# Fitting a minibinder to the phage regulator AlpA

The target is AlpA, a phage transcriptional regulator from the Terrabacteria group. The site poses a mixed chemical problem: a tyrosine and several small or branched nonpolar residues lie among arginines, so a partner has to cover a greasy patch while accommodating positive charge around it. Everything said here about structures and binding comes from computational prediction, not measurement.

Target sequence: MTAAQVPSSGQLLYTINDVTALTRISRSTIYEHIAAGRLKVVRIGRAVRITRGELERWISDLEERGGDDIA

Starting binder, 78 residues: MSKKERIRRMLRRFPALRRVLRELLKKGLSEEEIRRRAKKKLNISWAILAEEEGEEDYEDITEEDVDFVLREIRKELQ

Predicted starting complex, target first:
């Protein structure tokens, strides 16, 4: 996993594998969020990608929910 | 492997997809809206599976495929 060890700050599009490597969140959990519509994806031909802006928004949303997961 | 077989594999691999489709069927939406939303979810999941497995020549999800999946999910609800 050499290419995903340190993410490029200039990278604009991420694969699901990139996101698992960056966050250490399991693929199945990431897919759950995609399926629920919480993490939006774009399709470019056959490719499924997550934009950097959406990834940042999603992580920010997780932080807020993490603060709310007392219950 | 056949397309139906690959679709069943997708449904087994992505339990979240099945849960989302079950919830969609329970919303009381029109059949047209159900099919439209299901097709979008299936297209995304199909593309993810194909890319992860290195499948270069997969075919797009058709209306027939949507019908097949919705029938399978409805059986689970009964």
């Amino acid at each position: 996993m050499t290419a995903a060890q340190v993410p490029s700050s200039g990278q604009l599009l991420y694969t699901i594998n990139d996101v698992t490597a960056l966050t250490r969140i399991s693929r199945s959990t990431i897919y759950e969020h995609i399926a629920a519509g919480r993490l939006k994806v774009v399709r470019i031909g056959r490719a499924v990608r997550i934009t950097r802006g959406e990834l940042e928004r999603w992580i920010s949303d997780l932080e807020e929910r993490g603060g709310d997961d007392i219950a | 492997m056949s397309k139906k077989e690959r679709i069943r594999r997708m449904l087994r691999r992505f339990p979240a997809l099945r849960r989302v489709l079950r919830e969609l069927l329970k919303k009381g939406l029109s059949e047209e809206e159900i099919r439209r939303r299901a097709k979008k979810k299936l297209n995304i999941s199909w593309a993810i599976l194909a890319e992860e497995e290195g499948e270069e020549d997969y075919e797009d999800i058709t209306e027939e495929d949507v019908d097949f999946v919705l029938r399978e999910i409805r059986k689970e609800l009964q």

At the outset, the binder's Phe14, Ala16, Leu17, Ser45 and Ile48 gather around the target's Tyr31, while a loop following binder helix 3 runs past the target's Arg46. Every swap is in the binder, and the starting design is the initial running best.

## Ala16Lys

For the Ala16Lys variant, predicted binding to the target deteriorates sharply. The alanine, in helix 2, rests against the target's Tyr31 and Glu32. Lysine might seem a natural partner for that glutamate, but the complex no longer models reliably. The long chain may not fit where a methyl group does.

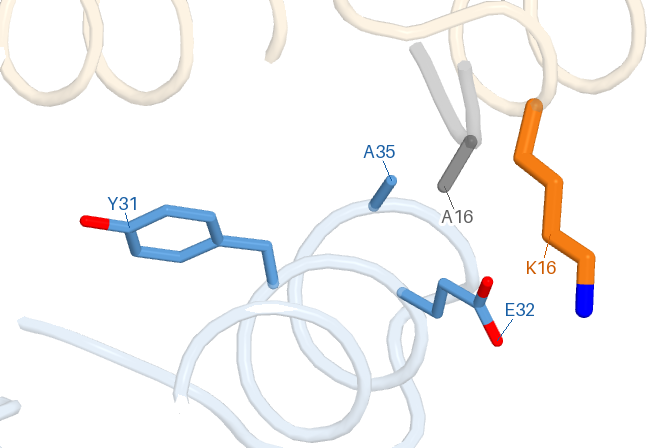
Ala16Lys beside target Tyr31, Glu32 and Ala35, with the old side chain gray, the new one orange and the target's residues blue. These views use one predicted model apiece and draw its polar contacts as dashes; only those that persist from model to model count as bonds in the text.

## Leu17Arg

With Leu17Arg present, the binder's hold on the target is expected to loosen. This helix 2 leucine lies against the target's Tyr31, whereas the arginine variant yields no dependable arrangement. A charged group is plausibly a poor cover for the aromatic ring here.

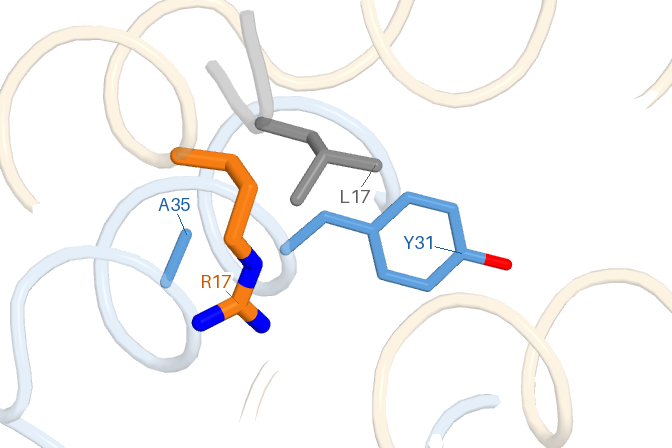
Leu17Arg near target Tyr31 and Ala35.

## Ser45Pro

In simulations, the Ser45Pro variant is predicted to bind about as favorably as the running best, which stays unchanged. The serine in helix 3 both touches and hydrogen-bonds to the target's Tyr31; proline keeps only the packing. Binder Ile44 gains contact with target Tyr31 and Ile34, while binder Ile48 leaves target Val48. The hydrogen bond appears dispensable, or is offset by the repacking.

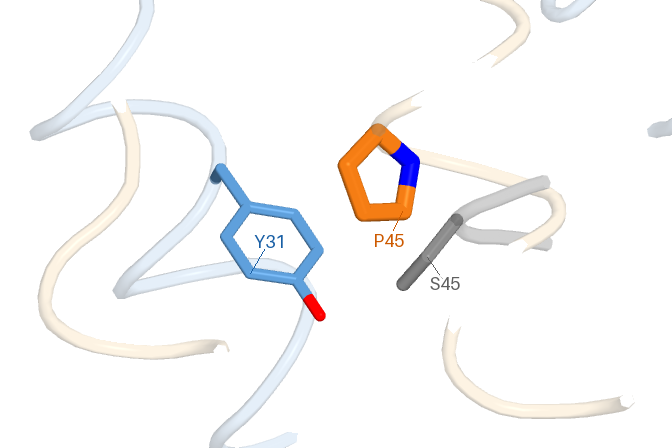
Ser45Pro beside target Tyr31.

## Ala47Lys

The swap is Ala47Lys, and the predicted hold on the target is far looser. The alanine in helix 3 only grazes the target's Arg43, Arg46 and Val48, and with lysine no reliable complex emerges. A long cation between arginines likely brings both crowding and repulsion.

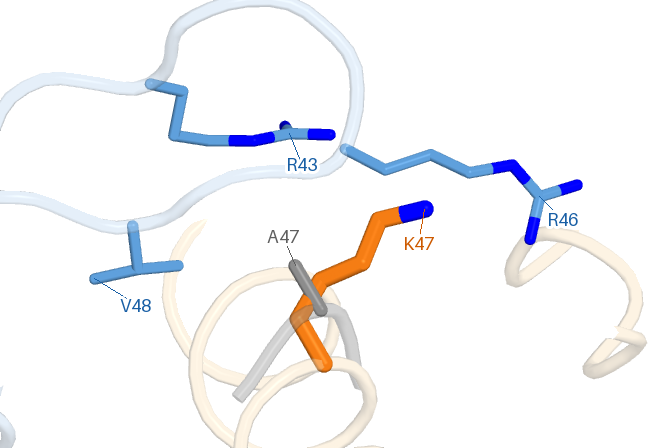
Ala47Lys among target Arg43, Arg46 and Val48.

## Ala47Ser

Modelled with the target, the Ala47Ser variant seems no different as a binder. Serine hydrogen-bonds to the target's Arg43 and lies against its Arg46, with which binder Asp60 gains a salt bridge. A small, neutral side chain apparently fits, but the added contacts bring no net gain, and alanine stays.

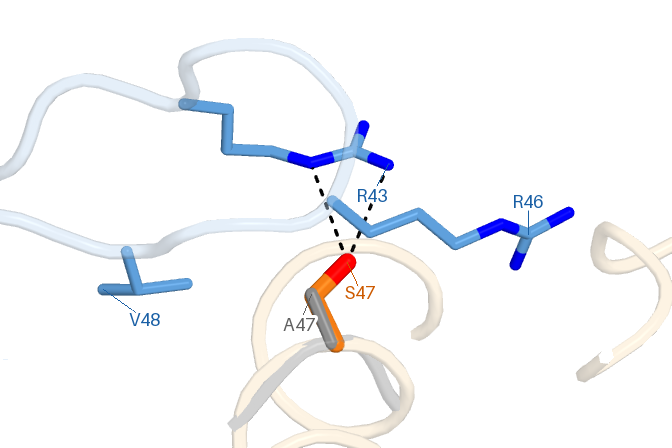
Ala47Ser with target Arg43, Arg46 and Val48.

## Ala16Met

All told, the Ala16Met variant is predicted to bind more weakly. Methionine keeps the alanine's contact with target Glu32 and reaches target Ala35, but loses Tyr31. Since both a charged and an uncharged long chain fare poorly here, size is the likely common problem.

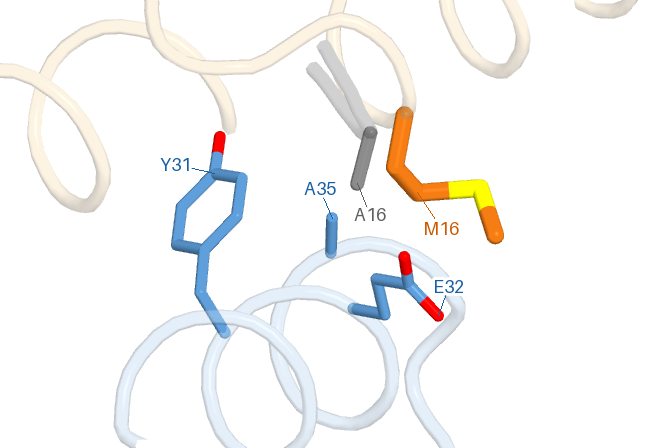
Ala16Met beside target Tyr31, Glu32 and Ala35.

## Phe14His/Asn43Gln/Ile44Leu/Ser45Asn

For Phe14His/Asn43Gln/Ile44Leu/Ser45Asn, binding is expected to weaken. Before the swaps, binder Phe14 and Ser45 meet the target's Tyr31, Ile44 sits on its Val41, and Asn43 brushes its Arg43. Afterwards the binder cannot be placed with confidence. Altering both flanks of the tyrosine may be too disruptive, but no single swap can be blamed.

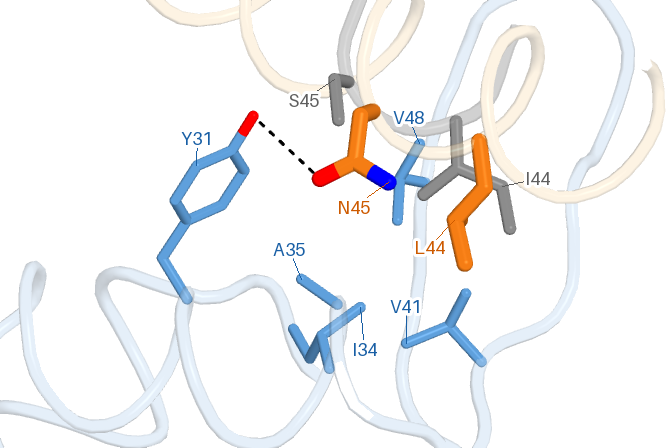
Ile44Leu and Ser45Asn with target Tyr31, Ile34, Ala35, Val41 and Val48.

## Asn43Asp

Provided Asn43Asp is present, the modelled hold tightens, and this design becomes the running best. Either residue at this helix 3 position only skims the target's Arg43. Elsewhere, binder Arg19 gains a salt bridge with target Glu32, and binder Lys41 settles against target Ala35. Negative charge near the arginines may help at a distance, though the local contacts do not explain the gain.

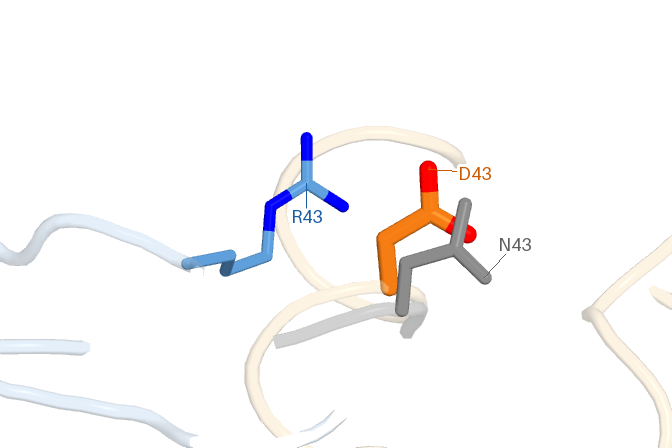
Asn43Asp near target Arg43.

## Phe14Trp/Leu17Gln/Glu52Gln/Glu56Met

In simulations, Phe14Trp/Leu17Gln/Glu52Gln/Glu56Met is predicted to bind less favorably than the running best. Trp14 still covers the target's Tyr31, but Gln17 gives up the leucine's contact with it. Gln52, in helix 3, trades a salt bridge with target Arg27 for a hydrogen bond and packing with Tyr31, and Met56 merely brushes target Arg46. The lost leucine and the lost charge pair are both plausible causes.

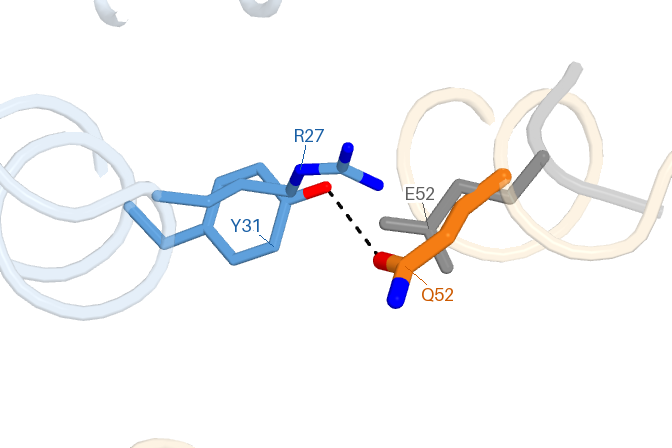
Glu52Gln with target Arg27 and Tyr31.

## Glu52Asn

The swap is Glu52Asn, and the computed hold is looser. Glutamate lies along the target's Arg27 and pairs with its charge, whereas the shorter, neutral asparagine hardly reaches it. Binder Lys41 also loses its packing on target Ala35. This isolated swap suggests that position 52 needs an acid.

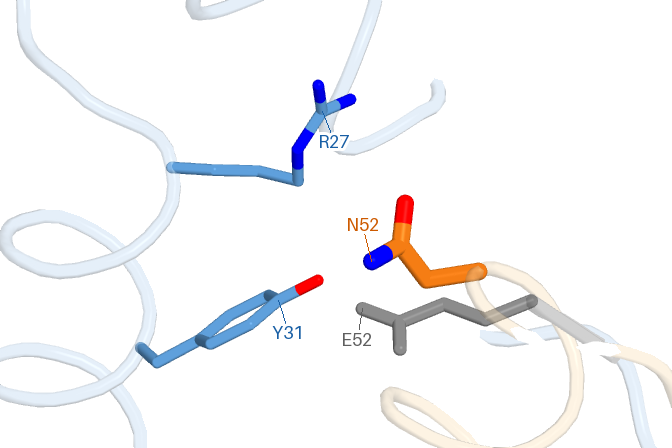
Glu52Asn near target Arg27 and Tyr31.

## Asp43Ser/Ile44Val/Ile48Val/Glu56Asp

Modelled in the complex, Asp43Ser/Ile44Val/Ile48Val/Glu56Asp seems a much weaker binder. Val44 only grazes the target's Val41, on which isoleucine rested, and binder Val20 and Lys41 lose their packing on target Ala35. Position 48 still meets the target's Ile16, Tyr31 and Val48, while Ser43 and Asp56 make only glancing contacts. Shortening the isoleucines may leave the nonpolar patch underfilled, although the charge at binder position 43 disappears too.

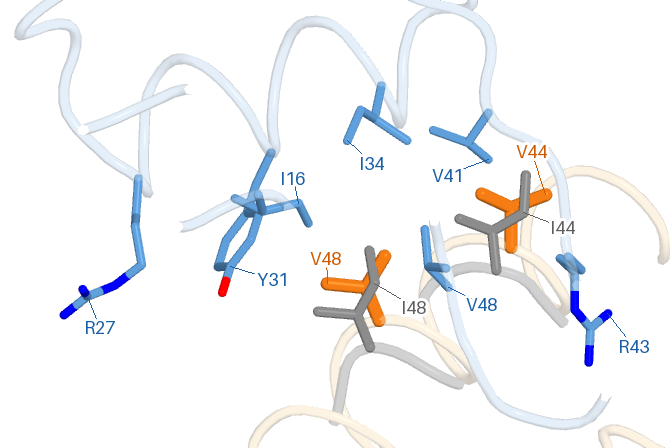
Ile44Val and Ile48Val with target Ile16, Arg27, Tyr31, Ile34, Val41, Arg43 and Val48.

## Phe14Tyr

Overall, the Phe14Tyr variant is predicted to bind more strongly, and it becomes the running best. Both rings, in the loop before helix 2, pack against the target's Tyr31. Binder Ile48 now also reaches target Ile34, while binder Lys41 loses its packing on target Ala35. No hydrogen bond to the target appears for the new hydroxyl, so the gain may reflect subtly better seating.

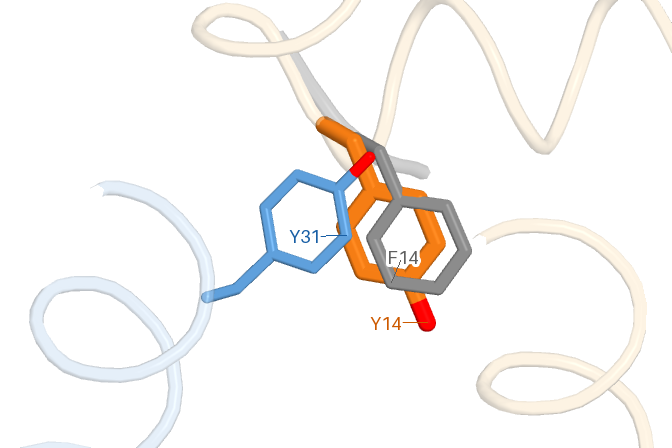
Phe14Tyr against target Tyr31.

## Glu59Thr

For the Glu59Thr variant, computed binding remains much the same, and the swap is not kept. Neither residue at this loop position engages the target steadily. Binder Tyr58 releases the target's Arg46 while binder Glu55 moves against it, so the loop appears to exchange contacts at little cost.

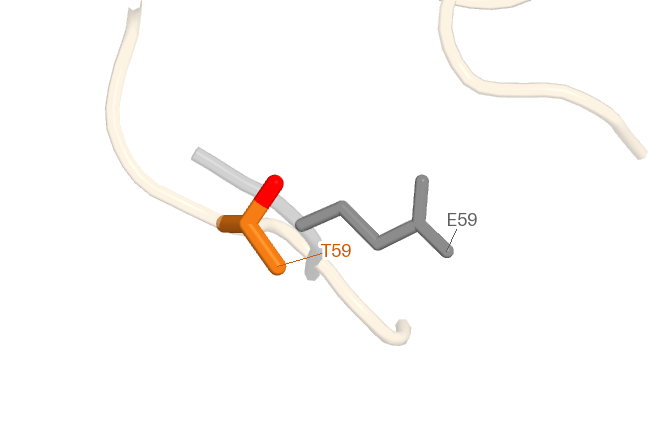
Glu59Thr, with no target residue close enough to be drawn.

## Asp43Asn/Leu49Phe/Glu52Asp/Tyr58Trp

With Asp43Asn/Leu49Phe/Glu52Asp/Tyr58Trp, the hold is expected to tighten, and all four swaps pass into the running best. The restored Asn43 makes a backbone hydrogen bond with the target's Arg43. Position 49 has no lasting target contact before or after. Asp52 preserves the salt bridge to target Arg27, suggesting that charge matters more than length there. Trp58 loses the tyrosine's hydrogen bond to target Arg43 but keeps the packing and backbone hydrogen bond with target Arg46.

Binder Glu51 switches from the target's Arg49 to its Arg27, and binder Asp57 gains a salt bridge with target Arg46. Better pairing with the arginines may explain the result, but no swap can be credited alone.

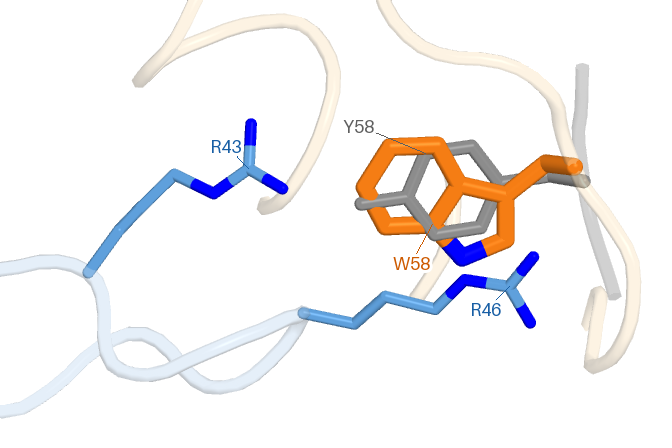
Tyr58Trp with target Arg43 and Arg46.

## Asp60Gln

In simulations, the Asp60Gln variant is predicted to bind far less favorably than the running best. The loop aspartate forms a salt bridge with the target's Arg43, while glutamine finds no steady partner. Binder Asp57 also loses its bridge to target Arg46, and binder Ala47 and Ile48 lose contact with target Arg43 and Ile34, respectively. Asp60 seems to anchor its neighbors as well as itself.

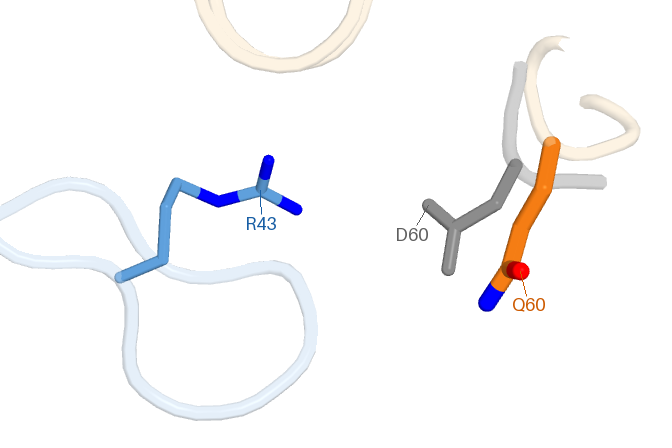
Asp60Gln near target Arg43.

## Glu56Thr

The swap is Glu56Thr, and the predicted hold is neither tighter nor looser, so glutamate stays. Both residues hydrogen-bond to the target's Arg46 through the backbone, which probably explains why the side chain can change.

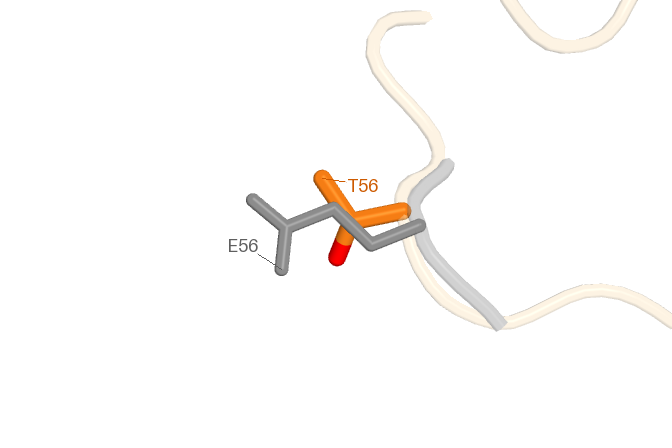
Glu56Thr, with no target residue close enough to be drawn.

## What the predictions favor

The best design overall carries Phe14Tyr/Leu49Phe/Glu52Asp/Tyr58Trp relative to the start, position 43 having returned to asparagine. Its interface is modelled confidently, and it is predicted to bind far better than the starting binder.

Final sequence: MSKKERIRRMLRRYPALRRVLRELLKKGLSEEEIRRRAKKKLNISWAIFAEDEGEEDWEDITEEDVDFVLREIRKELQ

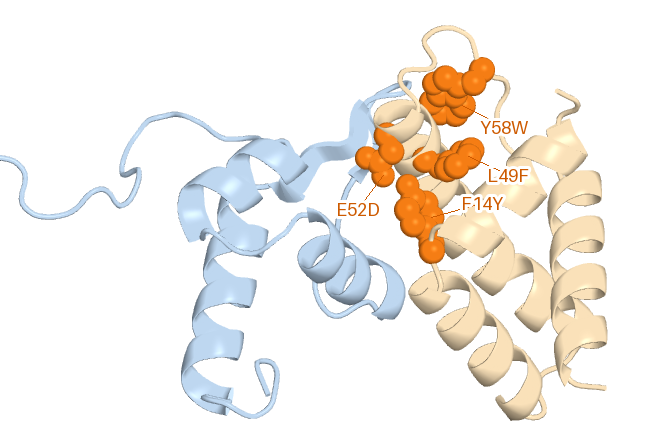
The whole final complex, with the target pale blue, the binder pale orange and the side chains that differ from the start as orange spheres.

The predictions favor a snug cover around the target's Tyr31: an aromatic ring at binder position 14, with tyrosine preferred to phenylalanine, a small residue at 16 and a nonpolar one such as leucine at 17. Binder Val20 covers target Ala35, and binder Ile44 and Ile48 fill the neighboring nonpolar patch, though the case for isoleucine rests on combined swaps.

Around this center, they favor acids that meet the target's arginines directly: binder position 52 at Arg27 and especially Asp60 at Arg43. In the final model, binder Glu51 and Asp57 add salt bridges, and Trp58 lies against target Arg46. Binder positions 45, 56 and 59 tolerate some change, and 47 accepts alanine or serine. The changes to avoid are long side chains at 16, positive charge at 17 or 47, and neutral amides in place of the acids at 52 and 60.